# Designing an antibody Fv against Csx20

The target is the CRISPR-associated protein Csx20 from Polaribacter: MKKKVFVLFSHNLVEDQIVELKTTYKVTDIVRLPVELQNLWGNIPPEPKDIVAIIAPIKKWLIAEASISDFVIVQGDFGVTFNIINWCLEQDFIPIYATSKRVHEEEYLPDGSIKISKNFKHVQFRKYQK

The starting Fv, numbered sequentially along each chain: VH: EVQLQESGPSLVKPSQTLSLTCSVTGDSVSRYRWSWIRKFPGNKLEYMGYITGRGRTLYHPSLKSRISITRDTSKNQYYLQLNSVTTEDTATYYCASNRPDVWGAGTTVTVSS VL: DIVLTQSPATLSVTPGDSVSLSCRASQSVEFFLHWYQQKSHESPRLLIKYAKQLLSGIPSRFSGSGSGTDFTLSINSVETEDFGMYFCQQLYSFPFTFGGGTKLEIK

Modelled complex:
């Protein structure tokens, strides 16, 4: 069976993440939010007490596009993420998230100087657990 | 590549049951949302209903008393049954998928005495 | 039911012309609107999802715009293979209704 991953995420996926999705999770398609929903995901309004109606279009899109056992990367606003995770489990979608670790890198530049940087490196995707 | 093909009678008498088969190749009928859509003379399209990979159905309210959509995962097929047809059910019937977004070739059904 | 009104009913053009087809919904469907093409003796072919998302394999001369109640399908420089029927469909609320169609024909 061909599986897709739907990306509810505020950042672009990096190469390591794409490789894991295609090799370990055997995903054939990586599906990003339509621009309207990406804008919503990145800009959940802080004023309303109730978010259910606000995020309903995301659920409607997932119902239309996703199938049983497809993956959904869910990382964003804490309340919205919690709601979407529980809803995904009800739909037999598999909610996952990316883990990373901080790494310290040194680079020798052509002028003989050393560049020190702190970066986050992808480690793995992990299923949300109860 | 996913392909859909409708099959069934081209002529049905009024008051009888219209039964159509959609044969699916290239992927499993158990995964996606599978629809029946019909096009009346005069180019009016009607979304009749669907069945999900888990077997849940949703039917157009005007058809709910007469329509049944079922599937057979072992044959990789899904079906339309429309009871008590009238001449107003004369149309081209399509099976369709939301994933991939593909339609069958369509089958024309005439309801006539 | 949500009614979709397409206009014009018929649009006669010469290859090379640029055209716009309208779909107006009786209530907001947000961006949950698809555009289909149907040529004579063929099944409908999905061109655009969610108002603006051009499907893979569809020529870039096709584009979609709009949200809410007013939607437009645009074809820049119509080619001979573009003649046929065009339908919009809303997927906001079941039943997922279609517009009455616009026939694009050679002048």
């Amino acid at each position: 069976m061909k599986k897709k991953v739907f990306v509810l995420f505020s950042h672009n996926l990096v190469e390591d993440q794409i490789v894991e999705l295609k090799t370990t999770y055997k995903v054939t398609d990586i599906v990003r939010l339509p621009v309207e929903l990406q804008n919503l995901w990145g800009n959940i309004p802080p004023e309303p007490k109730d978010i259910v109606a606000i995020i309903a279009p995301i659920k409607k899109w997932l119902i239309a596009e996703a199938s049983i056992s497809d993956f959904v990367i869910v990382q964003g606003d804490f309340g919205v993420t919690f709601n979407i995770i529980n809803w995904c489990l009800e739909q037999d979608f598999i909610p996952i998230y990316a883990t990373s670790k901080r790494v310290h890198e040194e680079e020798y530049l052509p002028d003989g100087s050393i560049k020190i940087s702190k970066n986050f490196k992808h480690v793995q995707f992990r299923k949300y657990q109860k | 590549e996913v392909q859909l093909q409708e099959s069934g009678p081209s002529l049905v008498k009024p008051s009888q049951t219209l039964s159509l088969t959609c044969s699916v190749t290239g992927d499993s009928v158990s995964r996606y949302r599978w629809s029946w859509i019909r096009k009346f003379p005069g180019n009016k399209l009607e979304y009749m209903g669907y069945i999900t990979g888990r077997g849940r159905t949703l039917y157009h309210p005007s058809l709910k008393s007469r329509i049944s959509i079922t599937r057979d995962t072992s044959k990789n097929q899904y079906y339309l049954q429309l009871n008590s047809v009238t001449t107003e059910d004369t149309a081209t019937y399509y099976c369709a998928s939301n994933r991939p977004d593909v339609w069958g070739a369509g089958t024309t059904v005439t309801v006539s005495s | 039911d949500i009614v979709l009104t397409q206009s014009p009913a018929t649009l006669s053009v010469t290859p090379g012309d640029s055209v716009s087809l309208s779909c107006r919904a009786s209530q907001s469907v947000e961006f949950f609107l698809h555009w289909y093409q149907q040529k004579s003796h063929e099944s409908p072919r999905l061109l655009i999802k969610y108002a603006k998302q051009l499907l893979s394999g569809i020529p870039s001369r096709f584009s979609g715009s709009g949200s809410g109640t007013d939607f437009t399908l645009s074809i820049n420089s119509v080619e001979t293979e573009d003649f046929g029927m065009y339908f919009c469909q809303q997927l906001y609320s079941f039943p997922f209704t279609f517009g009455g169609g616009t026939k694009l024909e050679i002048k």

Every structure and outcome here is a computed prediction, and none has been tested by experiment.

1. We begin with VH R31K/VL Y50E, which is predicted to bind far more weakly than the starting design. The mutant has no reliable pose, so let's look at what it replaces. VH R31, in CDR-H1, forms a salt bridge with target D70 and hydrogen bonds with K2 and S67. VL Y50, in CDR-L2, lies against target W61 and E65 and hydrogen-bonds to the latter. Lysine has fewer hydrogen-bond donors than arginine, and glutamate would bring a negative charge toward E65. Either could be responsible.

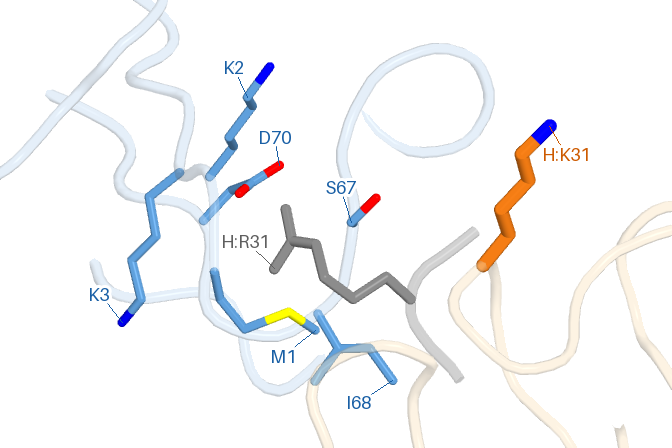
VH R31K near target K2, S67 and D70, with the old side chain in gray, the new one in orange and target residues in blue. Only one of the repeated predictions is pictured each time, with dashes for its possible hydrogen bonds; the discussion ignores those that don't recur across predictions.

2. Think of VL Y92R as a major downgrade to predicted binding. In the starting design, still our running best, this CDR-L3 tyrosine rests against target K60. With arginine, the model cannot place the Fv with any certainty. A plausible reading is that we have exchanged a ring that suits the lysine's hydrocarbon stem for a charge that repels its tip.

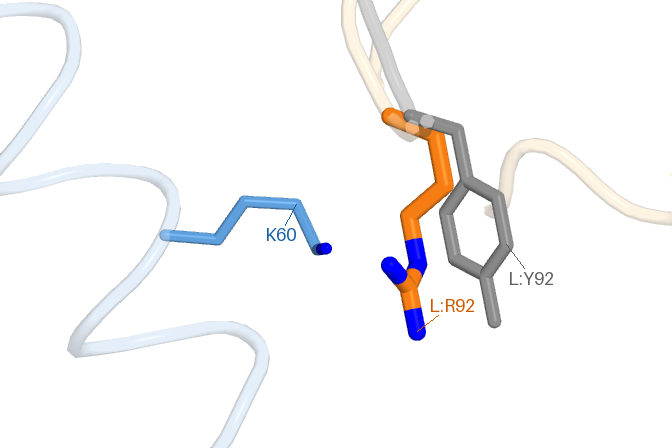
VL Y92R beside target K60, with the mutant overlaid on the earlier design's pose.

3. Next comes VH S30R/Y32H, and predicted affinity improves greatly. Both positions are in CDR-H1. VH S30 has no lasting contact, and the arginine only grazes target I68. VH Y32 leans on S67 in the same target loop, while the smaller histidine both leans on it and hydrogen-bonds to it. That bond is an appealing explanation, though this mutant alone cannot divide the credit. Both mutations go forward in the new running best.

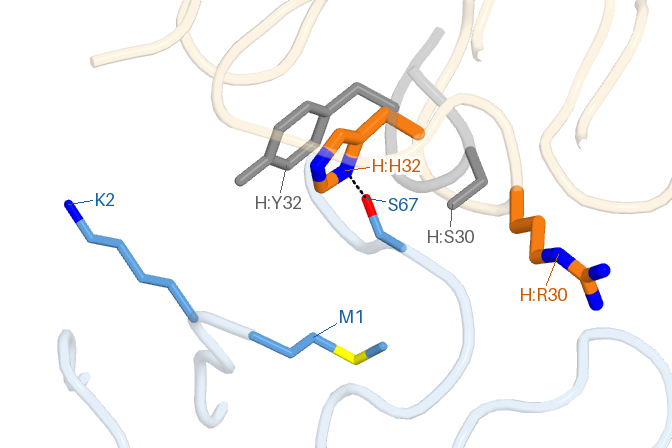
VH S30R/Y32H with target M1, K2 and S67.

4. It seems that VH R31M/VL Y50I, placed in the running best, is highly unfavorable to predicted binding. No dependable pose emerges. Before the change, VH R31 touches target M1, bonds to the backbone of K2 and I68, and pairs with D70. Methionine can offer packing, but not those polar interactions. Isoleucine at VL 50 likewise has no hydroxyl for target E65 and no ring for W61. We cannot separate the two losses.

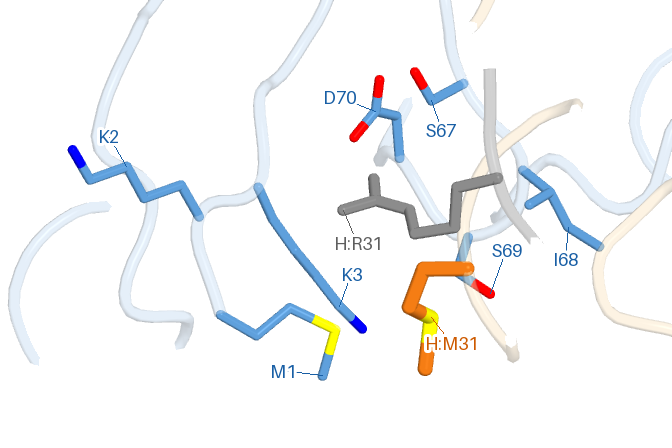
VH R31M among target M1, K2, I68 and D70.

5. The VL Y50V mutant will presumably bind far more weakly than the running best. It too lacks a trustworthy pose, and here a single mutation is enough. Valine is hydrophobic, but it is short and cannot hydrogen-bond through its side chain. We can infer that this stretch of target helix favors the tyrosine's combination of a broad face against W61 and a polar tip for E65.

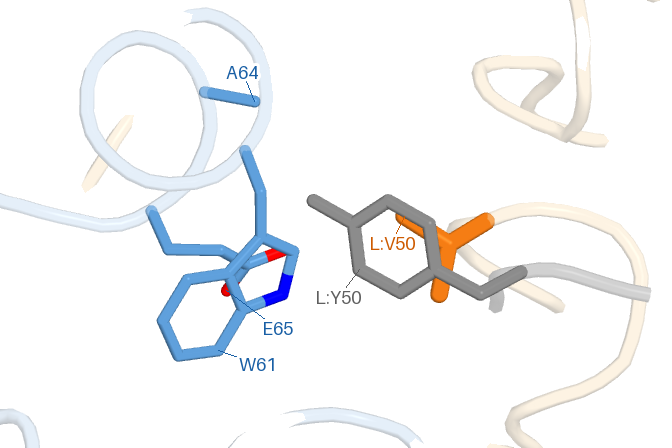
VL Y50V facing target W61, A64 and E65.

6. Think of VL F31N/Y92D as a large step down in expected binding. VL F31, in CDR-L1, covers target P34, E36 and L37. Asparagine keeps only E36, to which it adds a hydrogen bond, while VL Y50 picks up P34. At VL 92, aspartate retains a backbone hydrogen bond to target K60 and trades the ring's packing for a salt bridge. So we gain two polar interactions and still lose ground, perhaps because they do not repay the lost nonpolar contact. Either mutation may carry the cost.

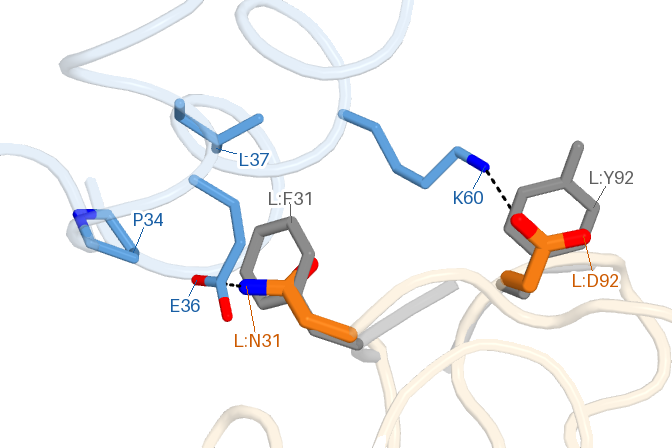
VL F31N/Y92D with target P34, E36, L37 and K60.

7. Now VH R54Q, where predicted affinity improves. The CDR-H2 arginine lies against target I68 and D92 and forms a salt bridge with D92. Glutamine instead hydrogen-bonds to D92 and the backbone of E90, and packs against Q91 and D92. Elsewhere, VH R31 gains contact with target I68, and VL K52 loses a salt bridge to target E36. A neutral amide, able to donate and accept hydrogen bonds, apparently fits this helix end better than the longer, charged arginine. This becomes the running best.

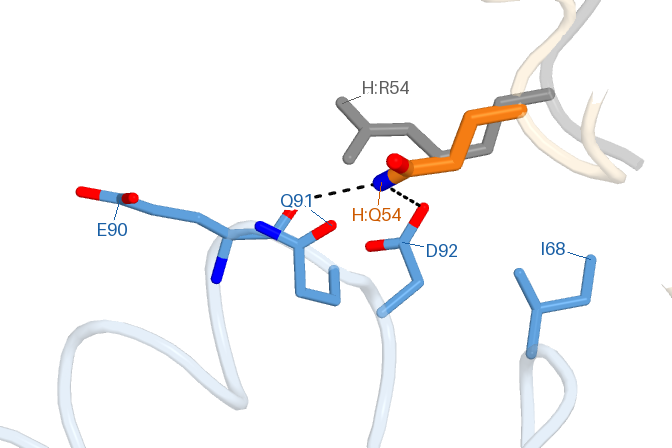
VH R54Q with target I68, E90, Q91 and D92.

8. It seems that VL Y92F is inconsequential for predicted binding. Both residues hydrogen-bond to target K60 through the backbone, which needs no particular side chain. Phenylalanine also packs against K60, while VH Q54 loses its packing on target D92. The tyrosine's hydroxyl looks dispensable, but removing it brings no advantage, so we keep VL Y92.

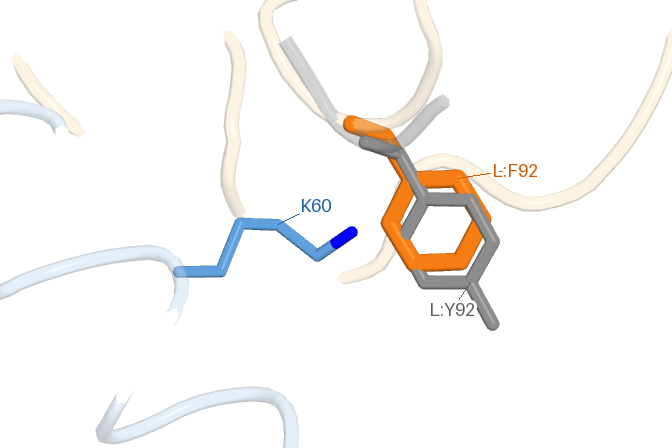
VL Y92F next to target K60.

9. The VH Q54D mutant is expected to bind more weakly than the running best. Glutamine engages target E90, Q91 and D92, whereas aspartate holds no stable contact. It is shorter, cannot donate the same hydrogen bonds, and brings negative charge to an acidic patch, all likely handicaps. VH R31 and H32 also lose their packing on target I68 and S67, respectively. The salt bridge from VL K52 to target E36 returns, but we stay with glutamine.

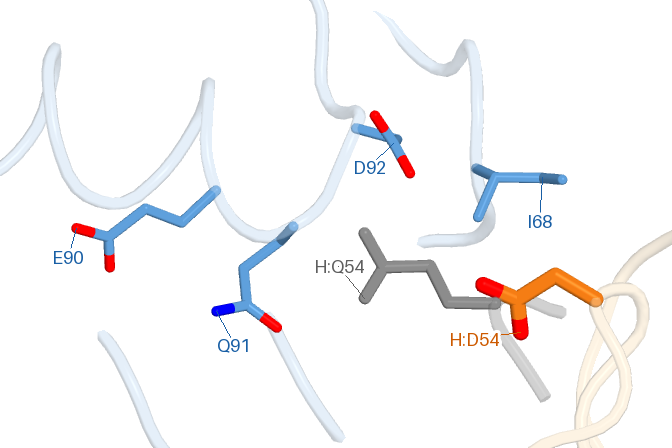
VH Q54D with target I68, E90, Q91 and D92.

10. Think of VL F31I as an upgrade to predicted binding. Isoleucine touches the same target residues as phenylalanine: P34, E36 and L37. The differences appear next door, where VL Y50 gains contact with target P34 and VL K52 regains its salt bridge with E36. Perhaps the smaller side chain preserves the nonpolar cover while letting its neighbors settle closer. Both contacts have also appeared in poorer mutants, so they cannot be the whole explanation. We carry VL I31 forward.

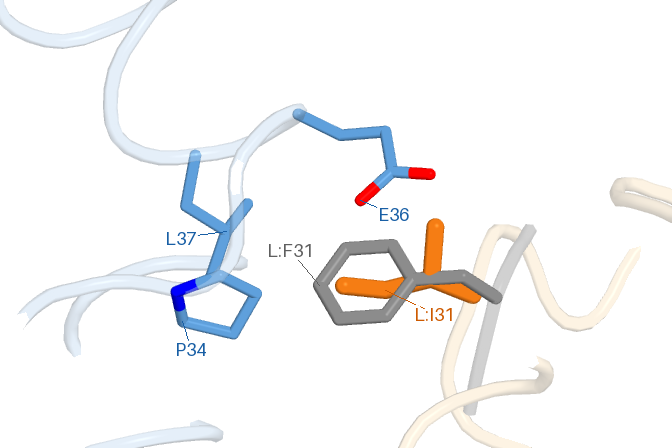
VL F31I against target P34, E36 and L37.

11. We turn to VL F32L, and predicted affinity worsens sharply. This CDR-L1 phenylalanine spans P57, K60 and W61 along a target helix. Leucine reaches only K60 and W61, with VL E30 taking up P57. In the other chain, VH Q54 loses target E90 and Q91 and touches I68, while VH H32 adds a backbone bond to target S67. The Fv appears to sit differently without the large, flat ring. Unlike its neighbor, VL 32 does not seem to accept a smaller aliphatic residue.

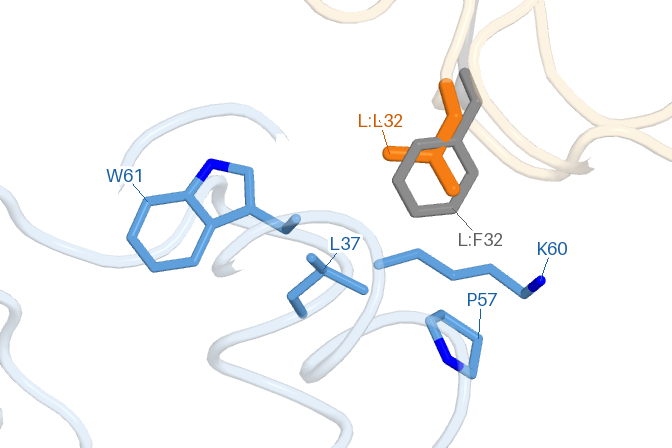
VL F32L with target L37, P57, K60 and W61.

12. It seems that VL I31T/F32Y is very unfavorable to modelled binding. With no convincing pose, we can only reason from the old contacts. Threonine puts a smaller, more polar group where isoleucine meets target P34, E36 and L37. Tyrosine adds a hydroxyl to the ring nestled among target P57, K60 and W61. Burying a hydroxyl without a partner is costly, and that could be happening at either position.

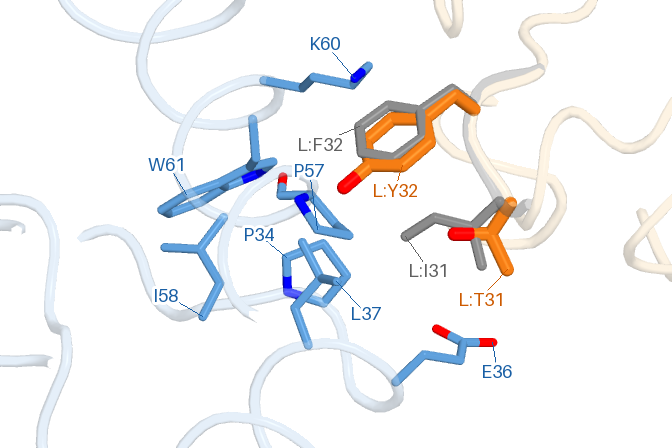
VL I31T/F32Y near target P34, L37, P57 and W61, with the mutant overlaid on the earlier design's pose.

13. The VL Y50K mutant will presumably show far weaker binding than the running best. Lysine could in principle pair with target E65, yet the model finds no secure pose. The tyrosine now packs against target P34, W61 and E65 as well as hydrogen-bonding to E65, and a thin, flexible chain probably cannot replace that ring. Complementary charge is apparently not enough here.

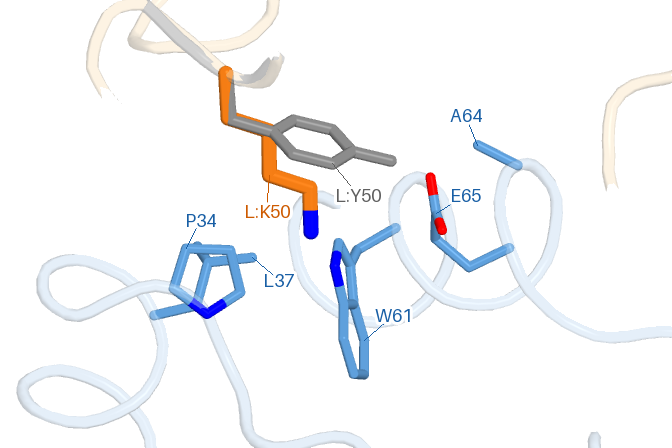
VL Y50K near target P34, W61 and E65, with the mutant overlaid on the earlier design's pose.

14. Think of VL Y92F, this time alongside VL I31, as neutral for predicted binding. Tyrosine packs against target K60, and phenylalanine does the same while adding a backbone hydrogen bond. Two backgrounds now give the same answer, suggesting that the ring matters more than the hydroxyl. The running best is unchanged.

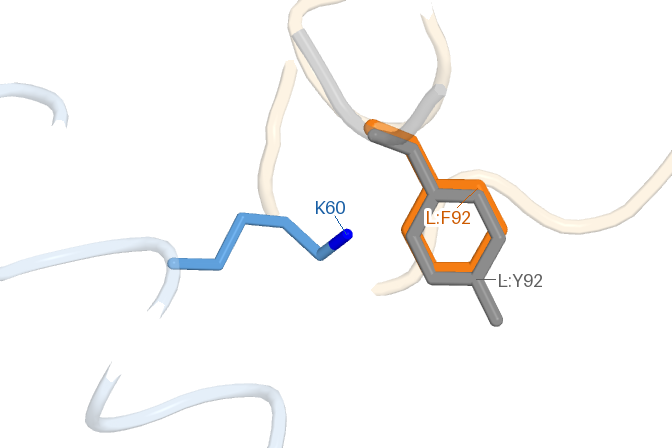
VL Y92F alongside target K60.

15. With VH D27V, predicted affinity worsens. The aspartate, in CDR-H1, touches M1 at the very start of the target chain. Valine might seem a natural partner for methionine, but it makes no persistent contact, and VH Q54 also slips off target Q91. Aspartate may help shape its loop, although the contacts do not establish that. We keep VH D27.

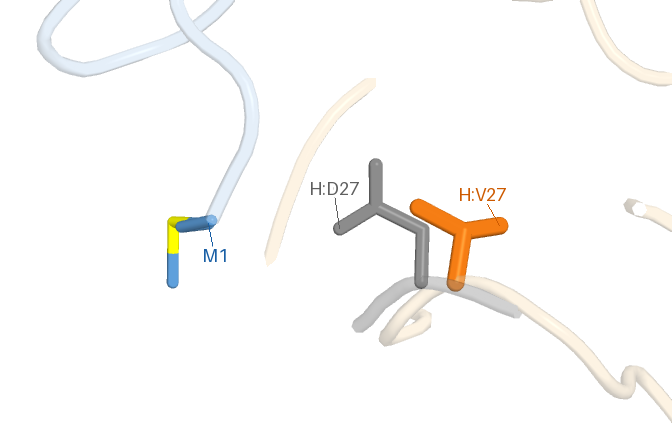
VH D27V near target M1.

16. It seems that VH Q54G/R99N is unfavorable to predicted binding. Glycine gives up the contacts with target E90, Q91 and D92 and merely brushes I68, which VH R31 stops packing against. VH R99, in CDR-H3, bonds to target S67 and the K2 backbone, forms a salt bridge with D70, and lies against K4 despite their like charges. Asparagine avoids that repulsion but offers just a hydrogen bond to target E65. Two polar networks disappear together, so we cannot say which matters more.

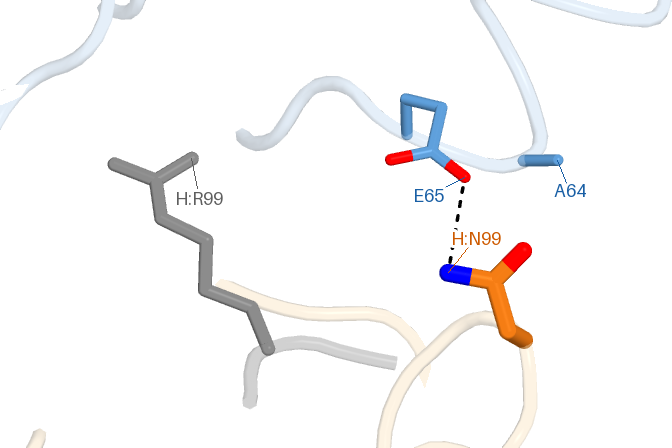
VH R99N near target A64 and E65, with the old binder overlaid on the new pose.

17. The VH H32Y mutant is expected to bind far more weakly than the running best. Tyrosine still rests on target S67 but loses the hydrogen bond. VH R31 also lets go of target I68, and VH Q54 loses its bond to the E90 backbone, while VH R99 gains contact with target E65. Because VH R30 stays in place, this reversal isolates the histidine as important. Its compact ring probably bonds to S67 while leaving room for neighboring contacts.

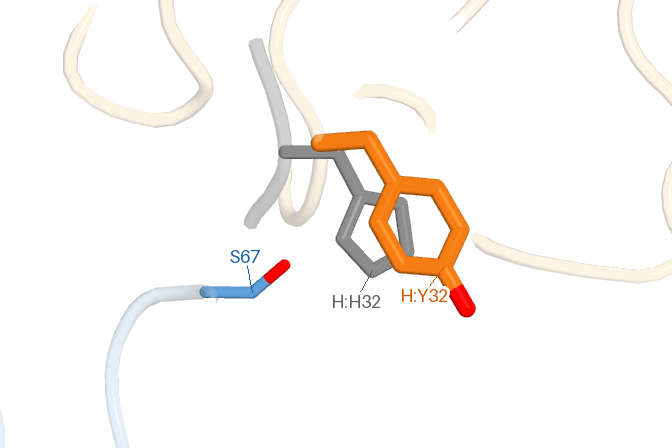
VH H32Y beside target S67.

Our best design overall is therefore mutant 10, carrying VH S30R/Y32H/R54Q and VL F31I. It has a confidently modelled interface and is predicted to bind far better than the start.

Its sequence is: VH: EVQLQESGPSLVKPSQTLSLTCSVTGDSVRRHRWSWIRKFPGNKLEYMGYITGQGRTLYHPSLKSRISITRDTSKNQYYLQLNSVTTEDTATYYCASNRPDVWGAGTTVTVSS VL: DIVLTQSPATLSVTPGDSVSLSCRASQSVEIFLHWYQQKSHESPRLLIKYAKQLLSGIPSRFSGSGSGTDFTLSINSVETEDFGMYFCQQLYSFPFTFGGGTKLEIK

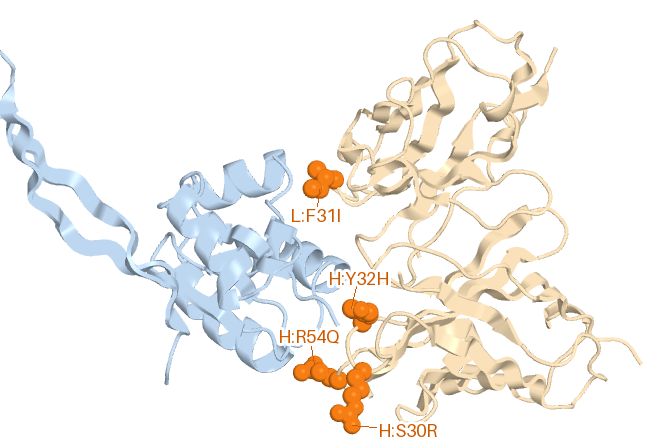
The whole final complex, with the target in pale blue, the binder in pale orange and side chains that differ from the start as orange spheres.

So what does Csx20 want from a binder? Around its S67 to D70 loop, the predictions favor well-placed hydrogen bonds, most clearly from histidine at VH 32. The arginines at VH 31 and 99 both pair with target D70 and look worth keeping, though neither was changed alone. VH R30 has no demonstrated benefit of its own. Glutamine at VH 54 suits target E90 to D92 better than either charged residue tried, and aspartate beats valine at VH 27.

On the VL side, the predictions favor nonpolar surface of the proper shape: isoleucine at VL 31 over target P34, E36 and L37, phenylalanine at VL 32 against P57, K60 and W61, tyrosine at VL 50 for W61 and E65, and either tyrosine or phenylalanine at VL 92 beside K60. They argue against shrinking the rings at VL 32 and 50, placing like charges together at target K60 or D92, and giving up good packing for the prospect of a salt bridge.